Q: The target is a bacterial DUF3846 domain-containing protein.

Target sequence: MRVLVVEPERRPEVREIDDSLKVMQEIVGGLIQPIYPFDDPVALVCNDEGKLMNLPANRGLRDKDGQFYDIVSGTFFLCGAPADSDHFTSLTPEQIEQYQERFCTPEMFWGMDGRIVCLPLEVD

Starting binder sequence: SDRALIIEMMDVAIESYNYKMEKNVEKAREKLQEFKDLFESPKVRRELSEHDVETVRWIIKHLEP

Predicted complex (target, then binder):
């Protein structure tokens, strides 16, 4: 299964992984939590307890107005999640290109008392 | 208040970042120094957790022009 792995402070990486719960849990470092923040049939699979475990902030999710509504903690991966499938699938080449562009710039976050500062990191 | 200083410190970090992205090295360094001075102040340090201190040190590293 071809996925896009996104680590804190790093550019996304295309990876071929086994379609197994064990491999998915190894990638995220714990129990998996799939979320569906996209209009496309793509799942974002992250650590179910990432915020409780104080995993490093990785990438922000923004609404249509550009405001953060969530910050994903720890390593996550993207995979296909078509509505007519009972399981995750590979990303298409078009999805890989789109989401590599979307997540190519690592972000640094600092939050206190409901305020969040986001600093995009310089990329090579 | 002490919260107002934290908000000011966050604004100074954003200003330093913006100058760095504009390649205005002199003003970026000036704002980074202002950020460091706020970070070392007793009022700010009283409000920062150990995790916040580590986060701020990472921010300083990435704000160096």
């Amino acid at each position: 299964m071809r996925v896009l792995v996104v680590e804190p402070e790093r550019r996304p990486e295309v990876r071929e992984i086994d379609d197994s719960l064990k491999v998915m849990q190894e990638i995220v470092g714990g129990l998996i939590q799939p979320i569906y923040p996209f209009d496309d049939p793509v799942a974002l699979v992250c650590n179910d307890e990432g915020k409780l475990m104080n995993l490093p902030a990785n990438r922000g999710l923004r609404d249509k107005d550009g405001q953060f509504y969530d910050i994903v903690s720890g390593t996550f991966f993207l995979c296909g999640a078509p509505a007519d499938s009972d399981h995750f699938t590979s990303l298409t080449p078009e999805q890989i290109e789109q989401y590599q562009e979307r997540f190519c710039t690592p972000e640094m976050f600092w939050g206190m008392d409901g305020r969040i500062v986001c600093l995009p990191l310089e990329v090579d | 208040s002490d919260r107002a200083l934290i908000i000011e410190m966050m604004d100074v970090a954003i200003e330093s970042y913006n100058y760095k992205m504009e390649k205005n090295v002199e003003k970026a360094r000036e704002k980074l120094q202002e950020f460091k001075d706020l970070f070392e102040s007793p009022k700010v340090r009283r409000e920062l957790s150990e995790h916040d201190v580590e986060t701020v040190r990472w921010i300083i590293k990435h704000l160096e022009p």

A: All structures and binding effects here are computed rather than measured, so they may be mistaken.

Q: Round 1 makes L48->F in a binder loop. What does the leucine touch, and how does the change fare?

A: The starting design has no reliable placement on the target, so its contacts are unknown. The substitution is predicted to be harmful. The variant cannot be placed either, leaving the cause unclear, and the starting design stays.

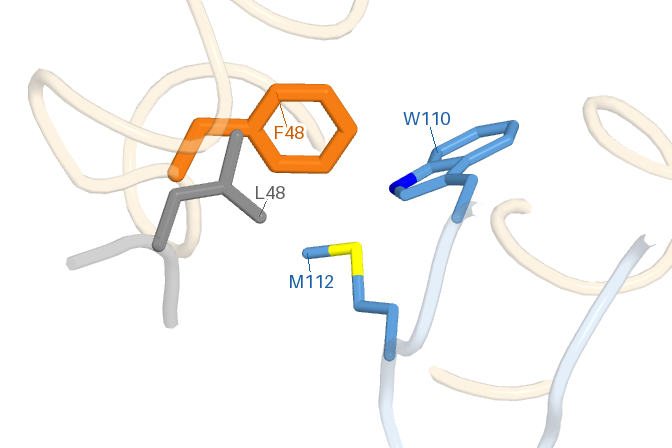
L48->F near target W110 and M112, with the old side chain in gray, the new one in orange and target residues in blue. Here and below, any dashes link polar atoms that lie close in one sampled model; a bond that most other predictions lack is treated as absent in the text.

Q: Round 2 combines L48->F with I7->S in helix 1 and E47->R in helix 3, again with no known contacts beforehand. What happens?

A: Together they are expected to enhance affinity, and all three carry forward. Binder S7 hydrogen-bonds to target R115, including through the backbone. Binder R47 forms a salt bridge with target D113, which glutamate would probably repel, and binder F48 rests against target W110 and M112. L48->F did not help alone, so the gain seems to need at least one of the others.

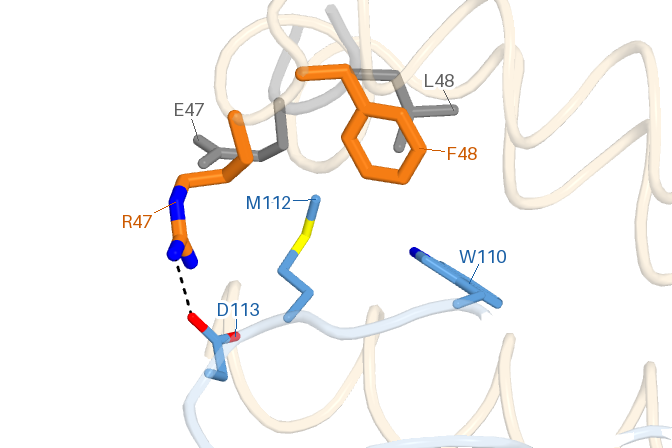
L48->F and E47->R with target W110, M112 and D113.

Q: Round 3 tries Y17->H, M21->H and R47->K. Binder Y17 lies against target L119 and P120, M21 grazes target E122, and R47 pairs with target D113. What is the effect?

A: The set is predicted to be very harmful, and the binder loses its defined position. Histidine may cover the nonpolar patch less well than tyrosine, but the three effects cannot be separated.

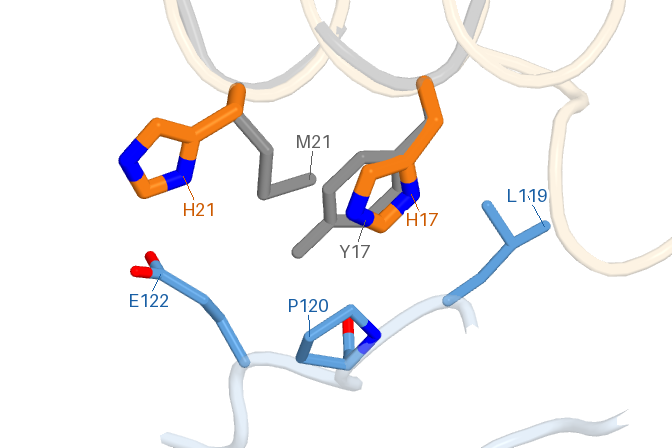
Y17->H and M21->H overlaid on the earlier design's pose, with target L119, P120 and E122.

Q: What about round 4, L63->F, where the helix 4 leucine only brushes target L119?

A: It is expected to reduce affinity sharply. No dependable bound arrangement emerges. Such a light contact hardly explains the loss, though the ring may be too bulky for this spot.

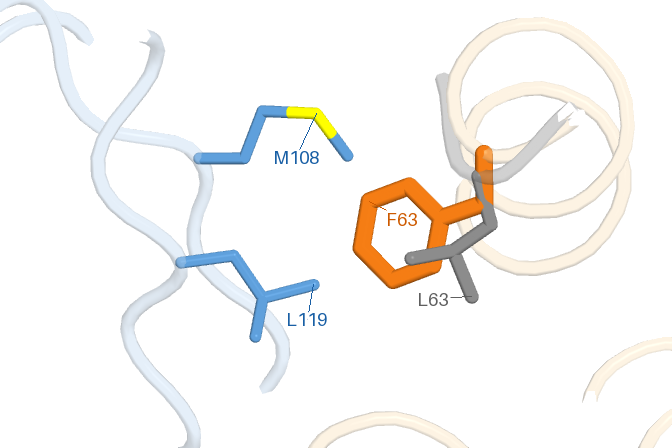
L63->F overlaid on the earlier design's pose, with target M108 and L119.

Q: Round 5 makes R3->T, Y17->R and R47->E. Both binder arginines form salt bridges with target D113, and the tyrosine covers target L119 and P120. How does that go?

A: This combination is predicted to be strongly harmful, with no convincing complex. It removes two positive partners of target D113, puts a negative charge in place of one, and offers a charged group to a nonpolar patch. Any of these could contribute.

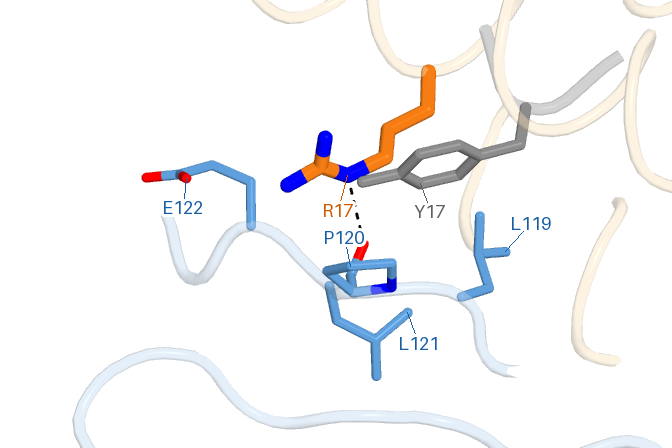
Y17->R with target L119, P120, L121 and E122.

Q: In round 6, H62->W changes a helix 4 residue that sits against target L121. What is predicted?

A: A large reduction in affinity is expected. The binder's placement becomes uncertain, perhaps because the double ring does not fit where histidine sits.

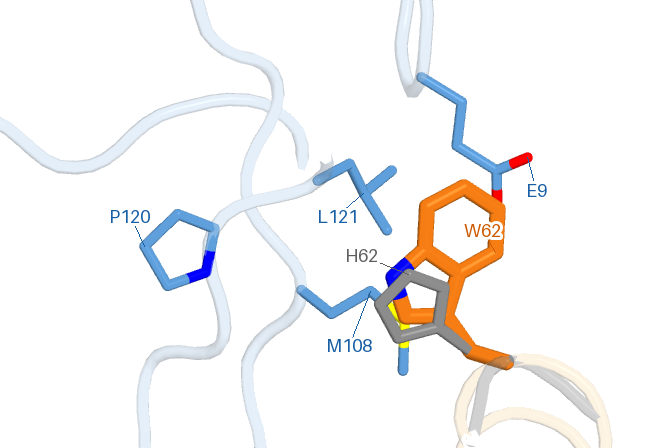
H62->W overlaid on the earlier design's pose, with target E9, M108, P120 and L121.

Q: Round 7 is F48->I, replacing the ring that meets target W110 and M112. How does isoleucine compare?

A: It is predicted to be harmful, and the variant has no clear docking position. In this background, a flat aromatic ring probably covers those two side chains better than a short, branched group does.

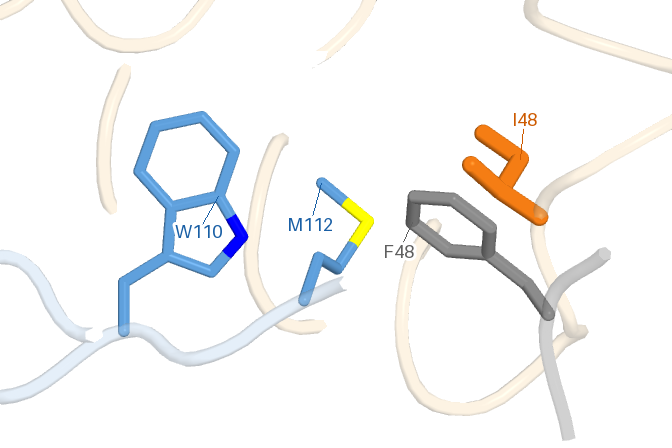
F48->I with target W110 and M112.

Q: Round 8 makes I59->L in helix 4, where isoleucine contacts target M108, W110 and L119. What follows?

A: This is expected to enhance affinity greatly, and it becomes part of the best design so far. Binder L59 touches target M108 and W110, while binder H51 gains a contact with target N54. The contacts alone do not explain so large a gain. Leucine suits a helix better than isoleucine, which branches next to the backbone, and may let helix 4 settle more comfortably.

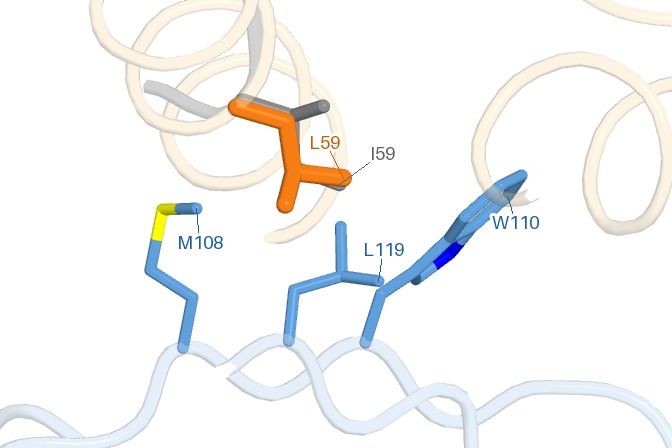
I59->L with target M108, W110 and L119.

Q: Binder H62 now hydrogen-bonds to target E9 and touches target M108 and L121. What does H62->Y do in round 9?

A: The substitution is predicted to be harmful. Tyrosine keeps target L121 and bonds to the backbone of target P120, but gives up E9 and M108. Binder Y17 and W58 lose their hydrogen bonds to target P120 and E9, respectively, and binder H51 leaves target N54. The longer side chain may nudge its neighbors out of position.

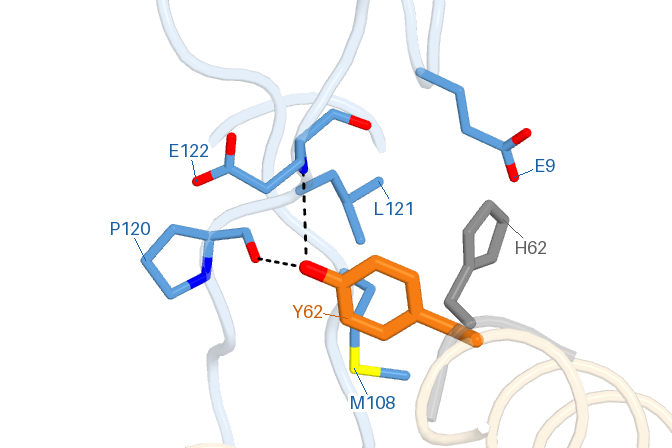
H62->Y with target E9, M108, P120, L121 and E122.

Q: Round 10 tries D11->H in helix 1. The aspartate forms a salt bridge with target R115. What is the outcome?

A: It is expected to reduce affinity severely, and the binder can no longer be reliably positioned. Histidine is mostly neutral, so it probably cannot stand in as the arginine's negative partner.

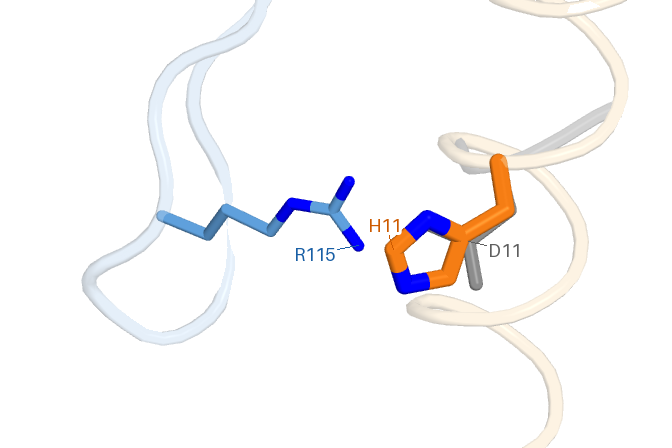
D11->H overlaid on the earlier design's pose, with target R115.

Q: Round 11 makes H62->K, at the histidine touching target E9, M108 and L121. How does lysine do?

A: Lysine is predicted to be very harmful. It only skims target E9 and loses the other two contacts, although binder R3 gains a hydrogen bond to the backbone of target D113. Taken with tryptophan and tyrosine, this suggests the site prefers a compact ring that can both pack and hydrogen-bond.

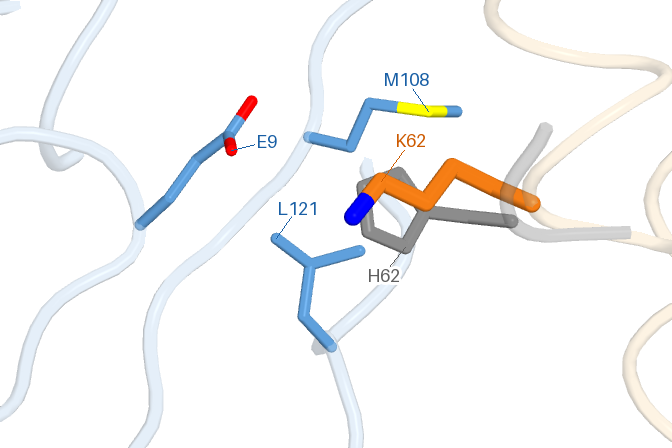
H62->K with target E9, M108 and L121.

Q: And round 12, D52->T, where the helix 4 aspartate leans on target M112?

A: That is expected to reduce affinity greatly. The binder adopts a different pose, with its T52 against target L119 and P120 and hydrogen-bonded to the P120 backbone. Aspartate may help hold the earlier arrangement, though its contact with methionine does not show how.

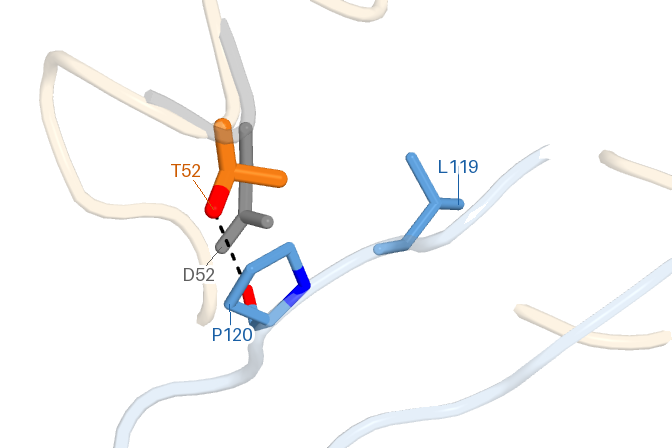
D52->T with target L119 and P120, the old binder overlaid on the new pose.

Q: Round 13 combines Y17->F, F35->L and R47->L. The tyrosine covers target L119 and P120 and bonds to the P120 backbone, F35 in binder helix 2 touches target W110, and the arginine pairs with target D113. What results?

A: The trio is predicted to be strongly harmful. Binder F17 keeps the packing without the hydrogen bond, L35 makes no lasting contact, and L47 just grazes target M112. Binder V56 reaches target W110, but binder H51 loses target N54 and binder W58 loses its bond to target E9. Each substitution removes an interaction, so the cost may be shared.

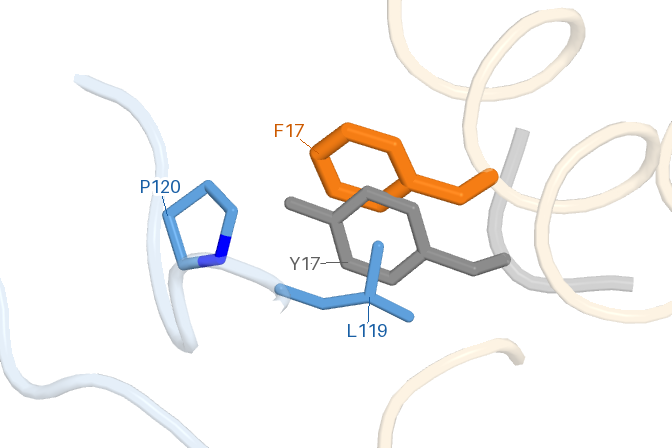
Y17->F with target L119 and P120.

Q: Round 14 makes Y17->F, M21->I and F35->D. Binder Y17 and F35 start with those same contacts, and M21 rests on target E122. How does this set fare?

A: It is expected to reduce affinity steeply, and no trustworthy pose appears. A charge in place of the ring beside target W110 is a plausible cause, but that change is not isolated here.

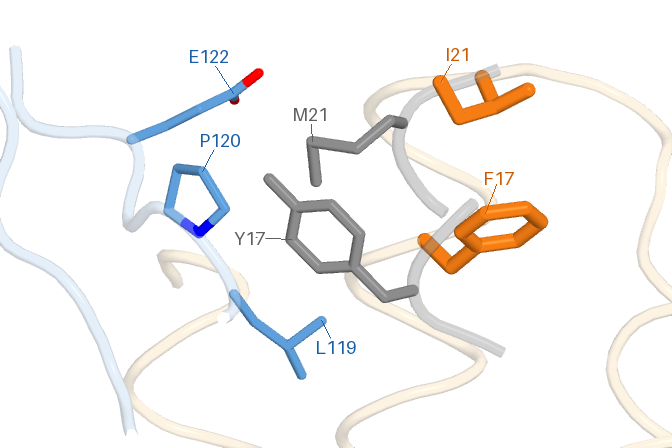
Y17->F and M21->I overlaid on the earlier design's pose, with target L119, P120 and E122.

Q: Round 15 is M9->I, at a helix 1 methionine lying against target W110. What does it do?

A: It is predicted to be very harmful. Isoleucine hardly reaches the tryptophan, binder R3 loses its salt bridge with target D113, and binder D52 comes away from target M112. Methionine's length and flexibility probably matter here.

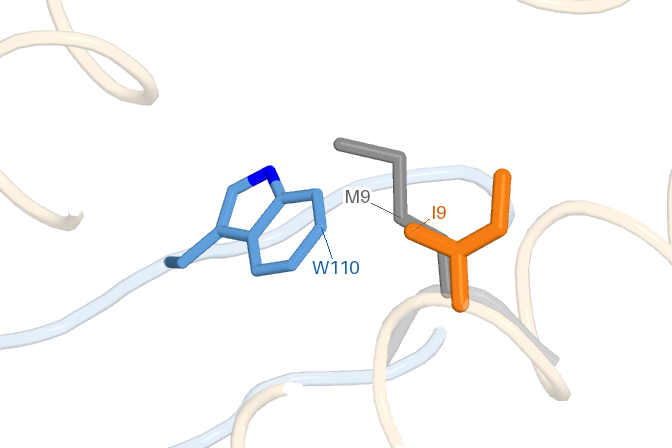
M9->I with target W110.

Q: Round 16 tries L59->F, where leucine meets target M108 and W110. What is the prediction?

A: Phenylalanine is predicted to be helpful and joins the best design so far. It keeps both contacts and adds target F109, V117 and L119. Binder W58 also gains target F109, while binder M10 loses target G111. The broad ring seems to cover the nonpolar face of these strands more fully, while still avoiding isoleucine's branch near the backbone.

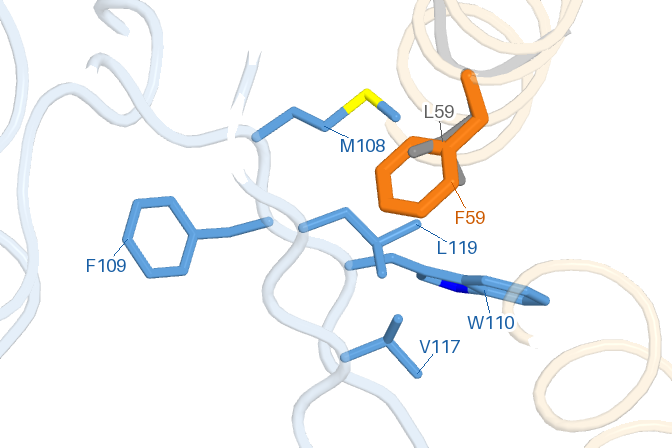
L59->F with target M108, F109, W110, V117 and L119.

Q: In round 17, K20->R replaces a helix 1 lysine in faint contact with target E122. How does it compare?

A: It is expected to reduce affinity. Arginine's contact is just as faint. Binder V56 gains target W110, but binder Y17 loses its bond to target P120, M21 leaves target E122, and W58 leaves target F109. The larger charged group may shift the interface without earning a salt bridge.

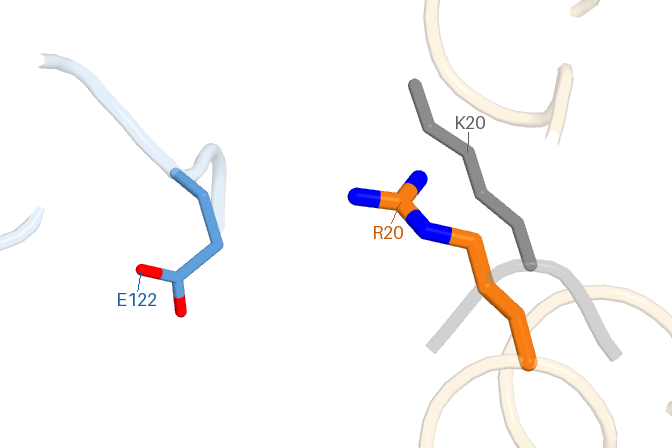
K20->R with target E122.

Q: Round 18 makes S7->D, at the serine hydrogen-bonded to target R115. What happens?

A: Aspartate is predicted to be harmful. It keeps the backbone hydrogen bond and forms a salt bridge with that arginine. However, binder Y17 and H62 lose their bonds to target P120 and E9, and binder W58 loses target F109. The new charge pair may pull the binder away from these contacts.

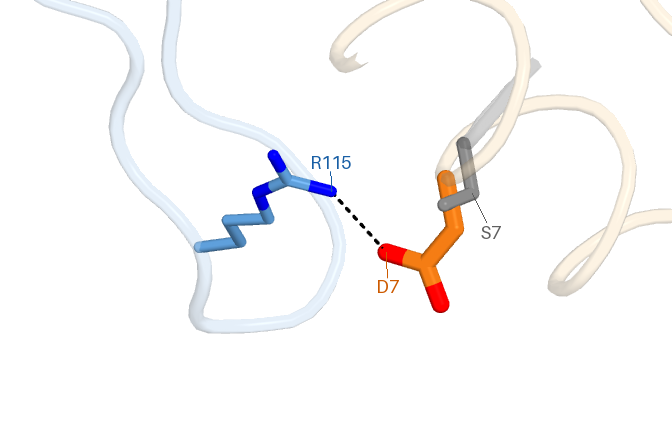
S7->D with target R115.

Q: Round 19 is I14->E, where the helix 1 isoleucine sits on target V117. What is its effect?

A: It is expected to reduce affinity sharply. Glutamate pairs with target R115 and leaves V117. Binder M10 and L63 gain target G111 and L119, but binder Y17 loses its bond to target P120, and binder W58 parts from target E9. The salt bridge apparently cannot make up for the lost packing and hydrogen bonds.

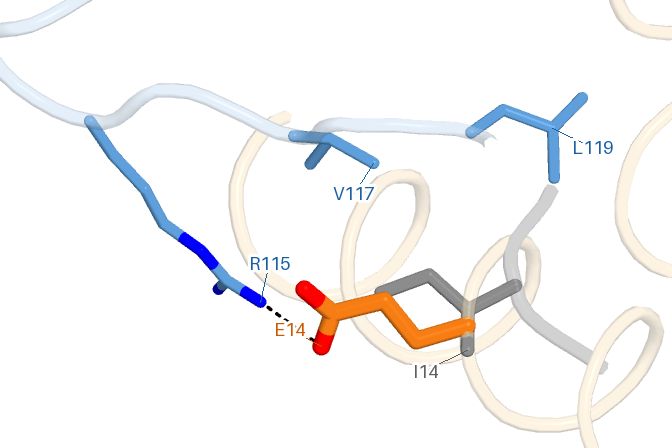
I14->E with target R115, V117 and L119.

Q: Which design is best overall?

A: The round 16 design, which differs from the start by I7->S, E47->R, L48->F and I59->F. It is predicted to bind far better than the start, with a confidently modelled interface.

Its sequence: SDRALISEMMDVAIESYNYKMEKNVEKAREKLQEFKDLFESPKVRRRFSEHDVETVRWFIKHLEP

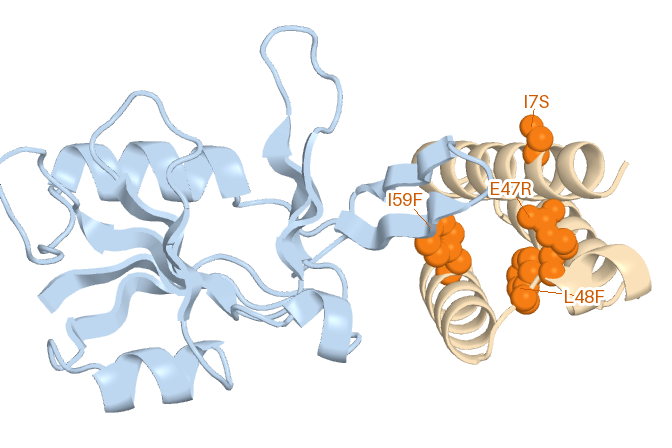
The whole final complex, with the target in pale blue, the binder in pale orange and side chains that differ from the start as orange spheres.

Q: What does this target want from a binder?

A: The predictions favor nonpolar cover for the target's strands, around M108, W110, M112, V117 and L119. On the binder, that means phenylalanine at 59 and 48, a long methionine at 9 and a nonpolar residue at 14, supported by M10, F35 and W58. Binder Y17 adds packing and a hydrogen bond, though it is only ever changed alongside other residues.

Around that patch, they favor specific polar partners: binder S7 and D11 for target R115, binder R3 and R47 for target D113, and binder W58 and H62 for target E9. They disfavor longer or bulkier side chains at binder positions 20, 62 and 63, threonine in place of D52, and losing the charge at 11. They also argue against extra acids at 7 or 14, where a new salt bridge comes with lost contacts elsewhere.